Designing a minibinder for ribosomal protein uL18

The target is large ribosomal subunit protein uL18 from Neisseria meningitidis serogroup C.

Target sequence: MDKHTTRLRRARKTRARIADLKMVRLCVFRSNNHIYAQVISAEGDKVLAQASTLEAEVRGSLKSGSNVEAAAIVGKRIAEKAKAAGVEKVAFDRSGFQYHGRVKALAEAARENGLSF

Starting binder sequence: EEEDEGGEEVELPEEDERFQDALIERIYLMNAAGKMSVRTQLRLVRMLARFKRKGDRRIALDVLRRVEEVAAAN

Co-folded model of the target and the binder:
């Protein structure tokens, strides 16, 4: 590092902000009976992958047990679909929901199945 | 951008839960068909999160109106 260290540090901060703004996003929505996840392109103009408890494969495999279990299944599925689309690193977007319960379970399952965030 | 509106959710009647689910599915399908921008989709989804917290059907009806306006424009 030379006498231009301040300029280099400022450039890194700017790049980090641009990267955050341009990251692929994992967005969630939660209703009483369902949870939905979308992986949205960095440009914000495309859905690259989608999973939810409305999918027949998920609904057919669920019991009337824990809603947290259903969220984990959706989290696993969205991670698998995102990887198939070439996405591994995302920014998590809670869409205004609190980070607990089903939202947290979805995020943790997605992380466990290969999404980095 | 993180929005934490912080409210506890209310228990919606089953009819309202089905209405909310139908709206969000339609929003996602319109986006997949190229008829709704992702930004509009995210805004409407956040309004539906407010509906879940407030229990006020006028919020859900506002979402429906916006969905129909977007549909009519395409």
């Amino acid at each position: 590092m030379d006498k231009h260290t301040t300029r280099l540090r400022r450039a890194r901060k700017t790049r980090a902000r641009i990267a955050d703004l341009k990251m692929v996003r994992l967005c969630v929505f939660r209703s009483n009976n369902h949870i939905y996840a979308q992986v949205i392109s960095a440009e914000g103009d495309k859905v690259l992958a989608q999973a939810s408890t409305l999918e027949a494969e998920v609904r057919g495999s669920l019991k009337s047990g824990s809603n947290v279990e259903a969220a984990a299944i959706v989290g696993k599925r969205i991670a698998e679909k995102a990887k198939a689309a070439g996405v591994e690193k995302v920014a998590f977007d809670r869409s205004g929901f609190q980070y607990h319960g089903r939202v947290k379970a979805l995020a943790e399952a997605a992380r466990e199945n290969g999404l980095s965030f | 951008e993180e929005e934490d509106e912080g409210g506890e959710e209310v228990e919606l009647p089953e009819e309202d839960e089905r209405f909310q689910d139908a709206l969000i599915e339609r929003i996602y399908l319109m986006n997949a068909a190229g008829k709704m921008s992702v930004r509009t989709q995210l805004r409407l989804v956040r309004m539906l999160a407010r509906f879940k917290r407030k229990g006020d059907r006028r919020i859900a009806l506002d979402v429906l109106r916006r969905v129909e306006e977007v549909a009519a424009a395409n």

All structures and binding outcomes here are computed predictions, untested by experiment.

1. In binder helix 1, E17 contacts target N32, Q20 meets target F29, and Y28 lies against target Y36 and Q38. What does E17D+Q20S+Y28I do? Result: Predicted binding is reduced, and the starting sequence remains the working design. The variant cannot be placed reliably. Shorter side chains may fail to reach their partners, but no single substitution can be blamed.

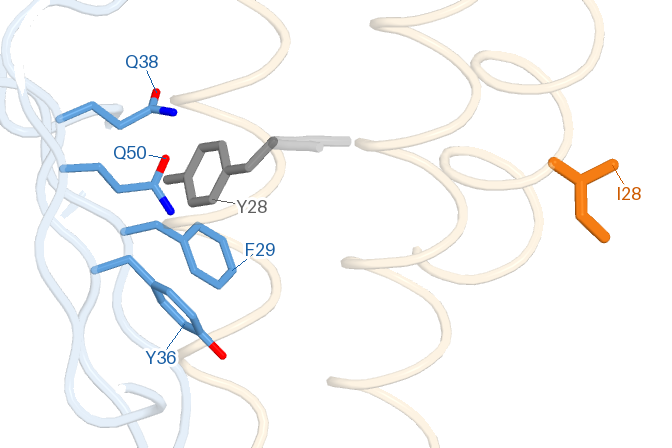
Y28I overlaid on the earlier pose near target F29, Y36 and Q38, with the old side chain gray, the new one orange and target residues blue. The close-ups each come from a single predicted structure, whose polar contacts are dashed; the description keeps to bonds found in a majority of the models.

2. K52, in binder helix 2, only grazes target N32. How does K52R fare? Result: Predicted binding is improved, making this the working design. R52 hydrogen-bonds to target N32 and the R30 backbone and rests against S31 and F97. These contacts probably outweigh its closeness to the positive charge of R30.

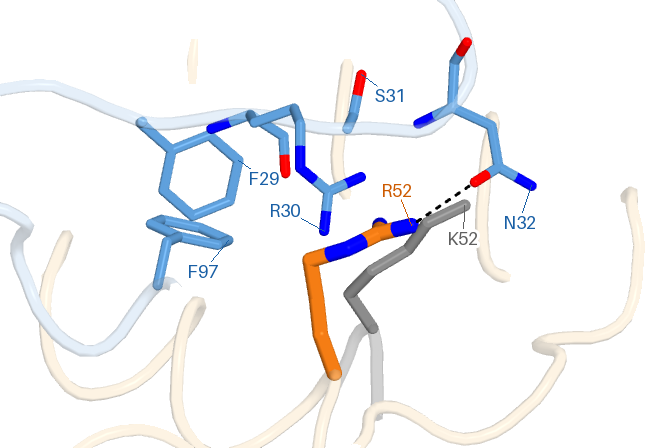
K52R with target R30, S31, N32 and F97.

3. Binder A32, in helix 1, has no consistent target contact. What follows from A32M? Result: Predicted binding is greatly improved, and A32M joins the working design. The longer side chain reaches target Q50. The pose also shifts: binder G6 and G7 form backbone hydrogen bonds to target Q98, and binder Q20 moves from target F29 to S31. Both added packing and repositioning may contribute.

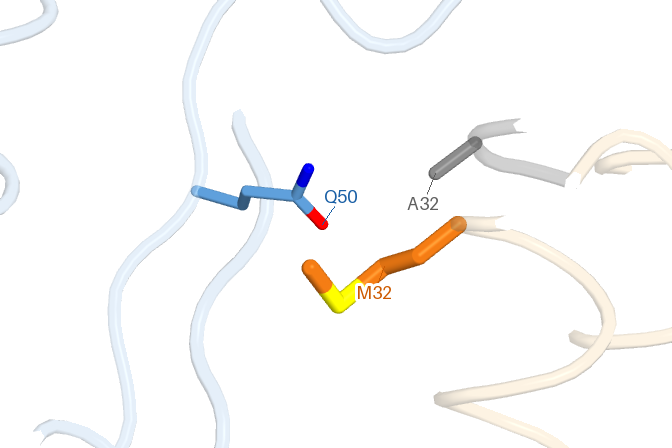
A32M beside target Q50.

4. V45, in binder helix 2, sits against target F29. What is the effect of V45I? Result: Predicted binding is sharply reduced. I45 still meets F29, but the bond from binder G7 to target Q98 and some packing at target S31 disappear. The extra methyl group may push the binder out of a close fit.

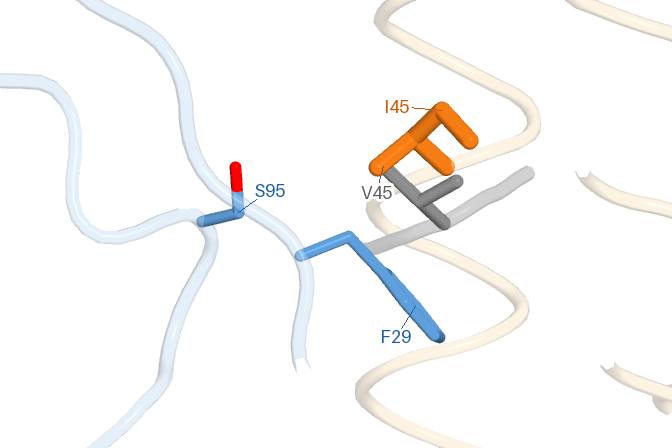
V45I with target F29 and S95.

5. Along binder helix 2, R39 hydrogen-bonds to the target E43 backbone and Q41 to target Q38, while R46 forms a salt bridge with target D93 and touches S95. What happens with R39S+Q41K+R46N? Result: Predicted binding is greatly reduced. No dependable pose emerges, perhaps because several polar anchors are disturbed together.

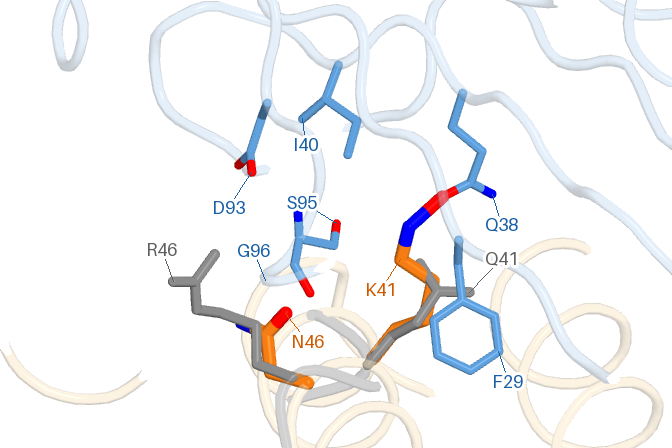
R46N and Q41K with target Q38, D93 and S95.

6. Binder loop residue E9 pairs with target R30, E25 in helix 1 touches target L54, and R53 in helix 2 bonds to the target G96 backbone. How does E9V+E25R+R53K compare? Result: This variant has reduced predicted binding. R25 keeps the L54 contact, but V9 and K53 have no steady partners, and the loop's bonds to target Q98 vanish. Lost polar contacts are a plausible cause.

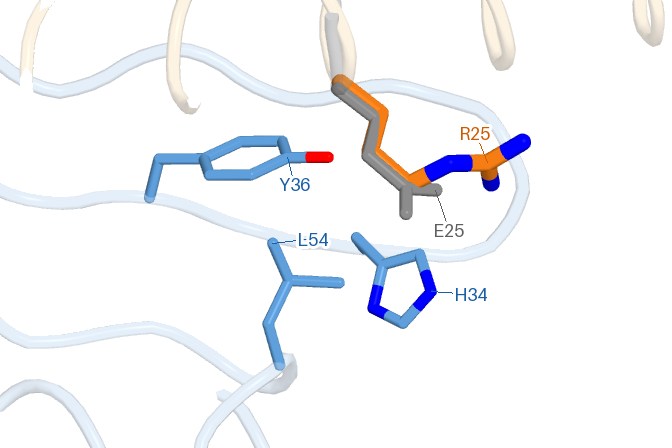
E25R with target H34, Y36 and L54.

7. A49, in binder helix 2, nestles against target G96 and F97. What does A49M do? Result: Predicted binding is strongly reduced. M49 retains only F97, suggesting that a long side chain fits poorly against this target loop.

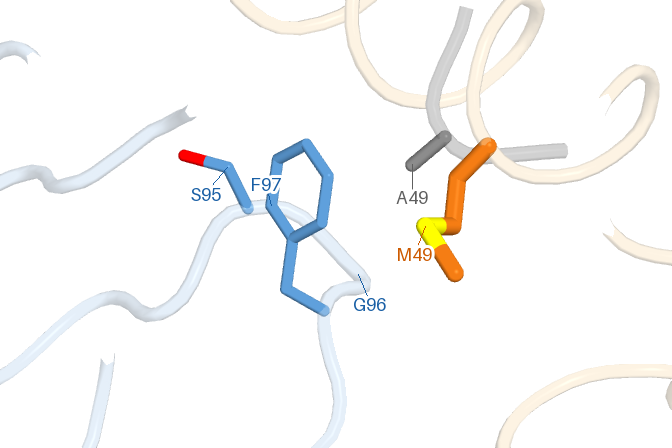
A49M with target S95, G96 and F97.

8. Binder Q20 bonds to the target R30 backbone and touches S31, while binder M32 and V45 meet target Q50 and F29, respectively. What comes of Q20N+M32K+V45I? Result: Predicted binding is reduced. The shorter N20 loses the backbone bond and scarcely reaches S31, while K32 and I45 keep their partners. V45I may contribute, though its loss alone is larger.

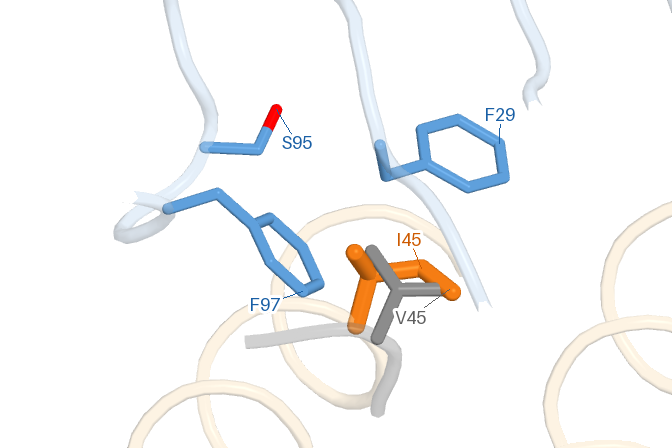
V45I with target F29, S95 and F97.

9. In binder helix 1, Q20 contacts target R30 and S31, and N31 hydrogen-bonds to target Q38. In helix 2, V38 lies against target I40, D45 and K46. How does Q20N+N31V+V38S fare? Result: Predicted binding is greatly reduced. N20 and V31 make only glancing contacts, while S38 keeps I40 and bonds to the target G44 backbone. That bond apparently cannot replace the lost bonds and packing.

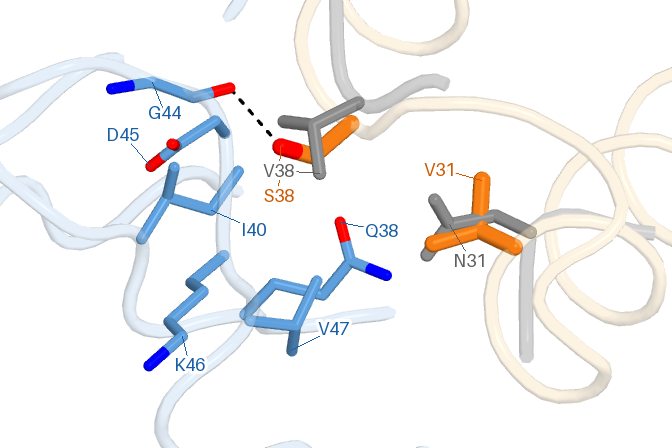
V38S and N31V with target Q38, I40, G44 and V47.

10. What if binder V38, beside target I40, D45 and K46, is changed alone by V38Y? Result: The substitution leaves predicted binding much reduced. Y38 hydrogen-bonds to target R25 and D93 and contacts C27, I40 and G44, while binder L42 loses C27. The large ring may disrupt neighboring packing despite its new bonds.

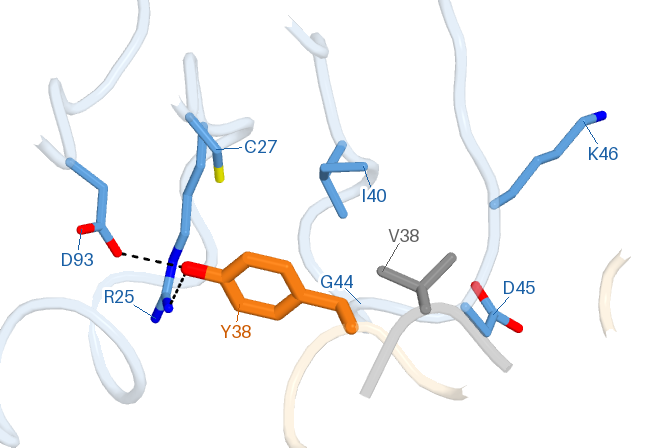
V38Y with target R25, C27, I40 and D93.

11. Binder E9 pairs with target R30, and binder R52 lies near that same positive charge. Binder Y28 touches target F29, Y36, Q38, S52 and L54 and bonds to Q50. What does E9R+Y28N+R52L do? Result: Predicted binding is sharply reduced, with no trustworthy pose. Charge reversal near R30 and loss of the aromatic ring are both plausible causes.

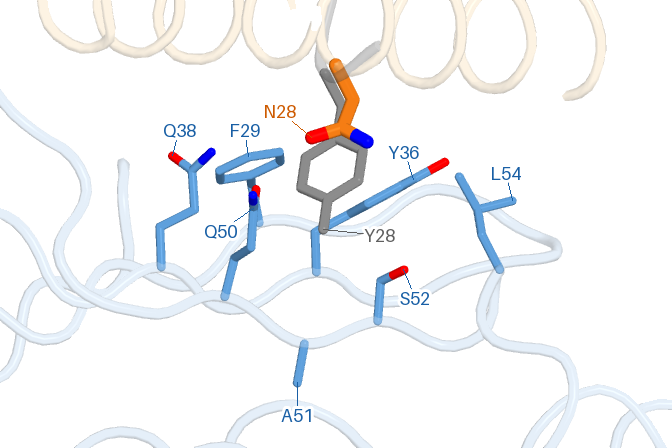
Y28N overlaid on the earlier pose near target F29, Y36, Q38 and Q50.

12. In binder helix 1, E17 touches target N32, Y28 covers the patch around target Y36, and L29 meets target L54. What follows from E17T+Y28M+L29F? Result: Predicted binding is greatly reduced. T17 keeps N32, but M28 reaches only target Y36 and Q38, and binder F29 has no stable partner. Thinner packing across the target's strands probably matters.

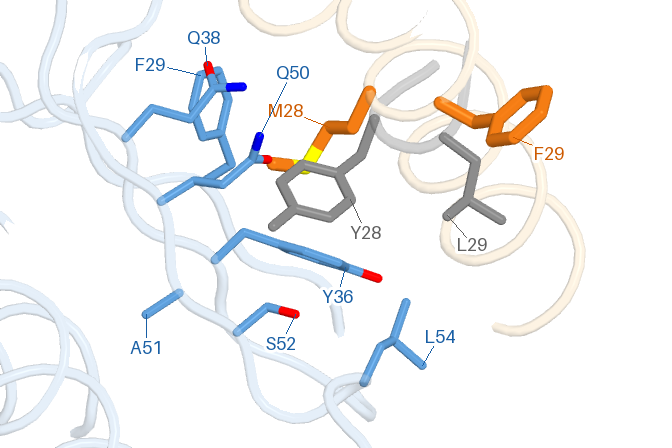
Y28M and L29F with target Y36, Q38 and L54.

13. The binder G7 backbone bonds to target Q98, binder M32 meets target Q50, and binder A49 touches target G96 and F97. How does G7Q+M32N+A49I compare? Result: The variant shows strongly reduced predicted binding. The pose shifts, Q7 loses its bond, N32 only brushes Q50, and I49 meets target F29, S95 and F97. Lost contacts and crowding at position 49 may both contribute.

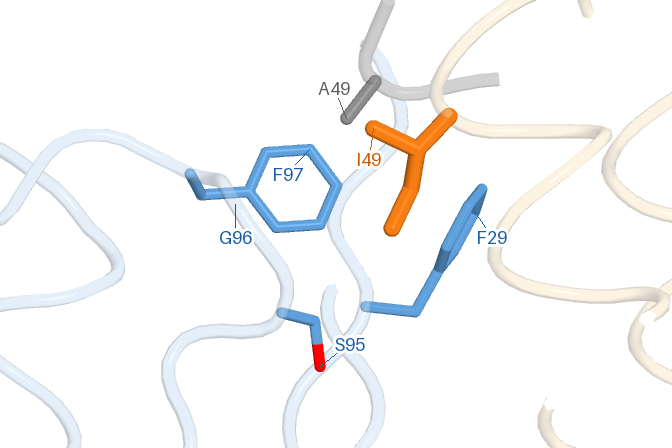
A49I with target F29, S95, G96 and F97.

14. Binder R46 forms a salt bridge with target D93 and leans on S95. What is the effect of R46H? Result: Predicted binding is greatly reduced. H46 keeps S95 and bonds to the target G96 backbone, but the salt bridge is gone. Shorter, mostly neutral histidine seems a poor partner for D93.

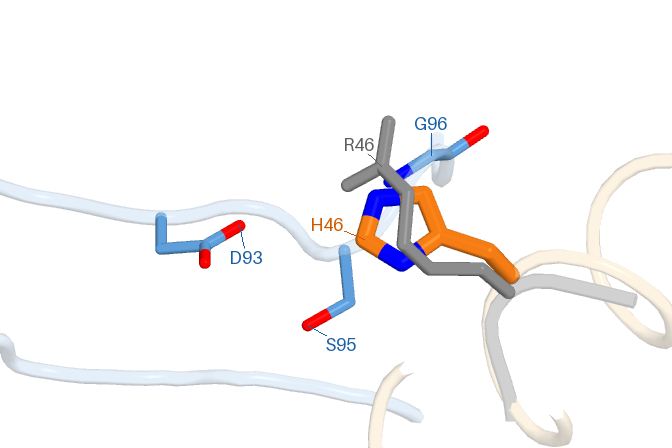
R46H with target D93, S95 and G96.

15. E9 links the binder loop to target R30 through a salt bridge. What happens with E9Y? Result: Predicted binding is much reduced. Y9 instead lies against target Q98 and bonds to its backbone, which apparently does not compensate for the lost charge pair.

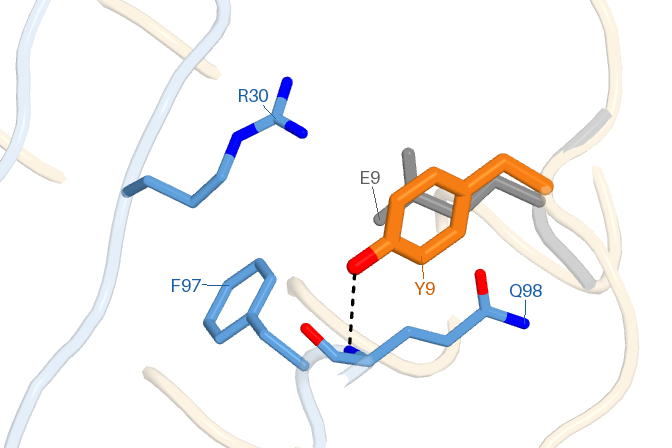
E9Y with target R30, F97 and Q98.

16. Binder Y28 spans target F29, Y36, Q38, S52 and L54 and bonds to Q50. What does Y28I do alone? Result: Predicted binding is sharply reduced. I28 keeps only target F29 and Y36, probably because it lacks tyrosine's broad ring and hydroxyl group.

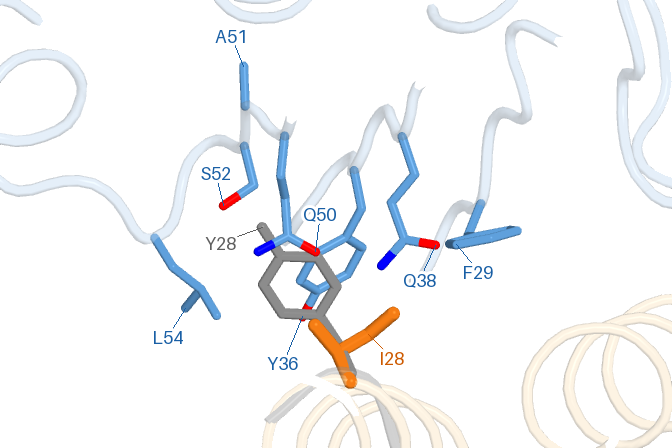
Y28I with target F29, Y36, Q38 and Q50.

17. In binder helix 1, I24 touches target F29 and Y36, and E25 meets target L54. Binder R52 now just sits near target R30. How does I24M+E25K+R52K fare? Result: Predicted binding is improved, and this becomes the working design. M24 adds target F97, K25 keeps L54, and the restored K52 bonds to target N32 while staying near R30. Flexible methionine may suit the aromatic cluster, though its contribution is not isolated.

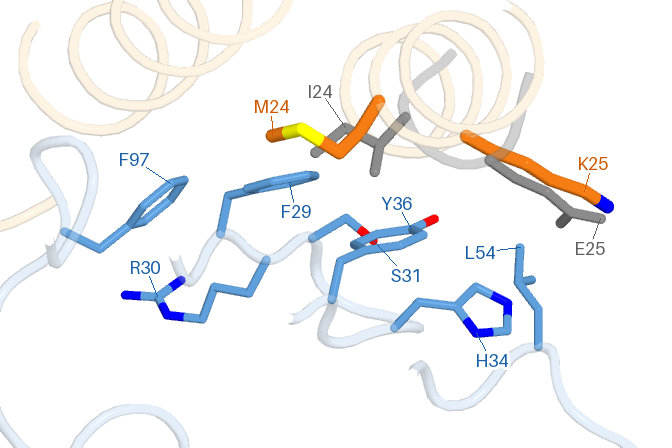
I24M and E25K with target F29, Y36, L54 and F97.

18. Binder M32 rests against target Q50. What comes of M32Y? Result: Predicted binding is essentially unchanged, and the working design keeps methionine. Y32 also meets Q50, suggesting that either large side chain can cover it.

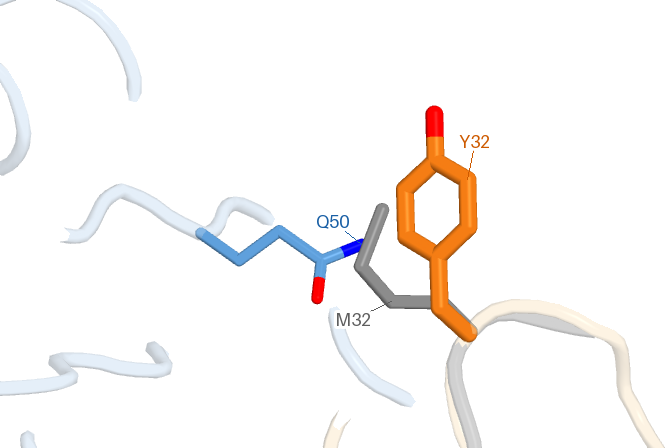
M32Y beside target Q50.

The best design is variant 17, which differs from the start by I24M+E25K+A32M and has greatly improved predicted binding over it.

Final sequence: EEEDEGGEEVELPEEDERFQDALMKRIYLMNMAGKMSVRTQLRLVRMLARFKRKGDRRIALDVLRRVEEVAAAN

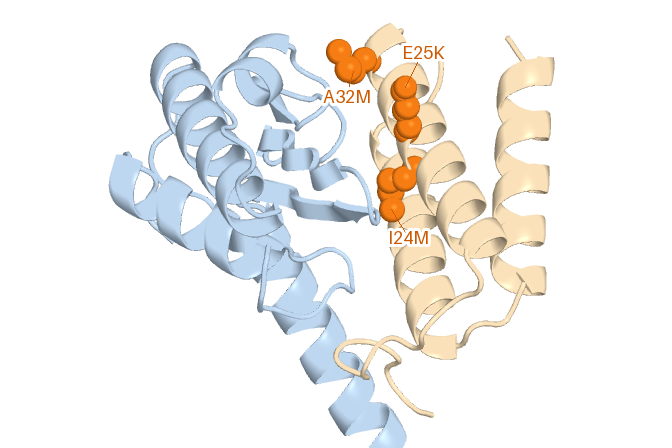
The final complex, with the target pale blue, the binder pale orange and side chains that differ from the start as orange spheres.

The predictions favor a binder whose helix 1 covers the target's strands: tyrosine at 28 across the patch around target Y36, and methionine or tyrosine at 32 against target Q50. Methionine at 24 reaches target F29, Y36 and F97, although its support comes from a combined variant. On helix 2, they favor compact nonpolar side chains, with valine at 38 and 45 and alanine at 49.

Around this core, the favored polar residues are an acidic side chain at binder position 9 for target R30, and arginine at 46 near target D93 and S95, although only its S95 contact is evident in the final model. That model also has hydrogen bonds from binder E17, Q20 and D21 to the target stretch from R30 to N33, and from binder N31 and Q41 to target Q38. The predictions argue against enlarging binder positions 38, 45 or 49, removing the ring at 28, or giving up the charges at 9 and 46, even in exchange for a new hydrogen bond.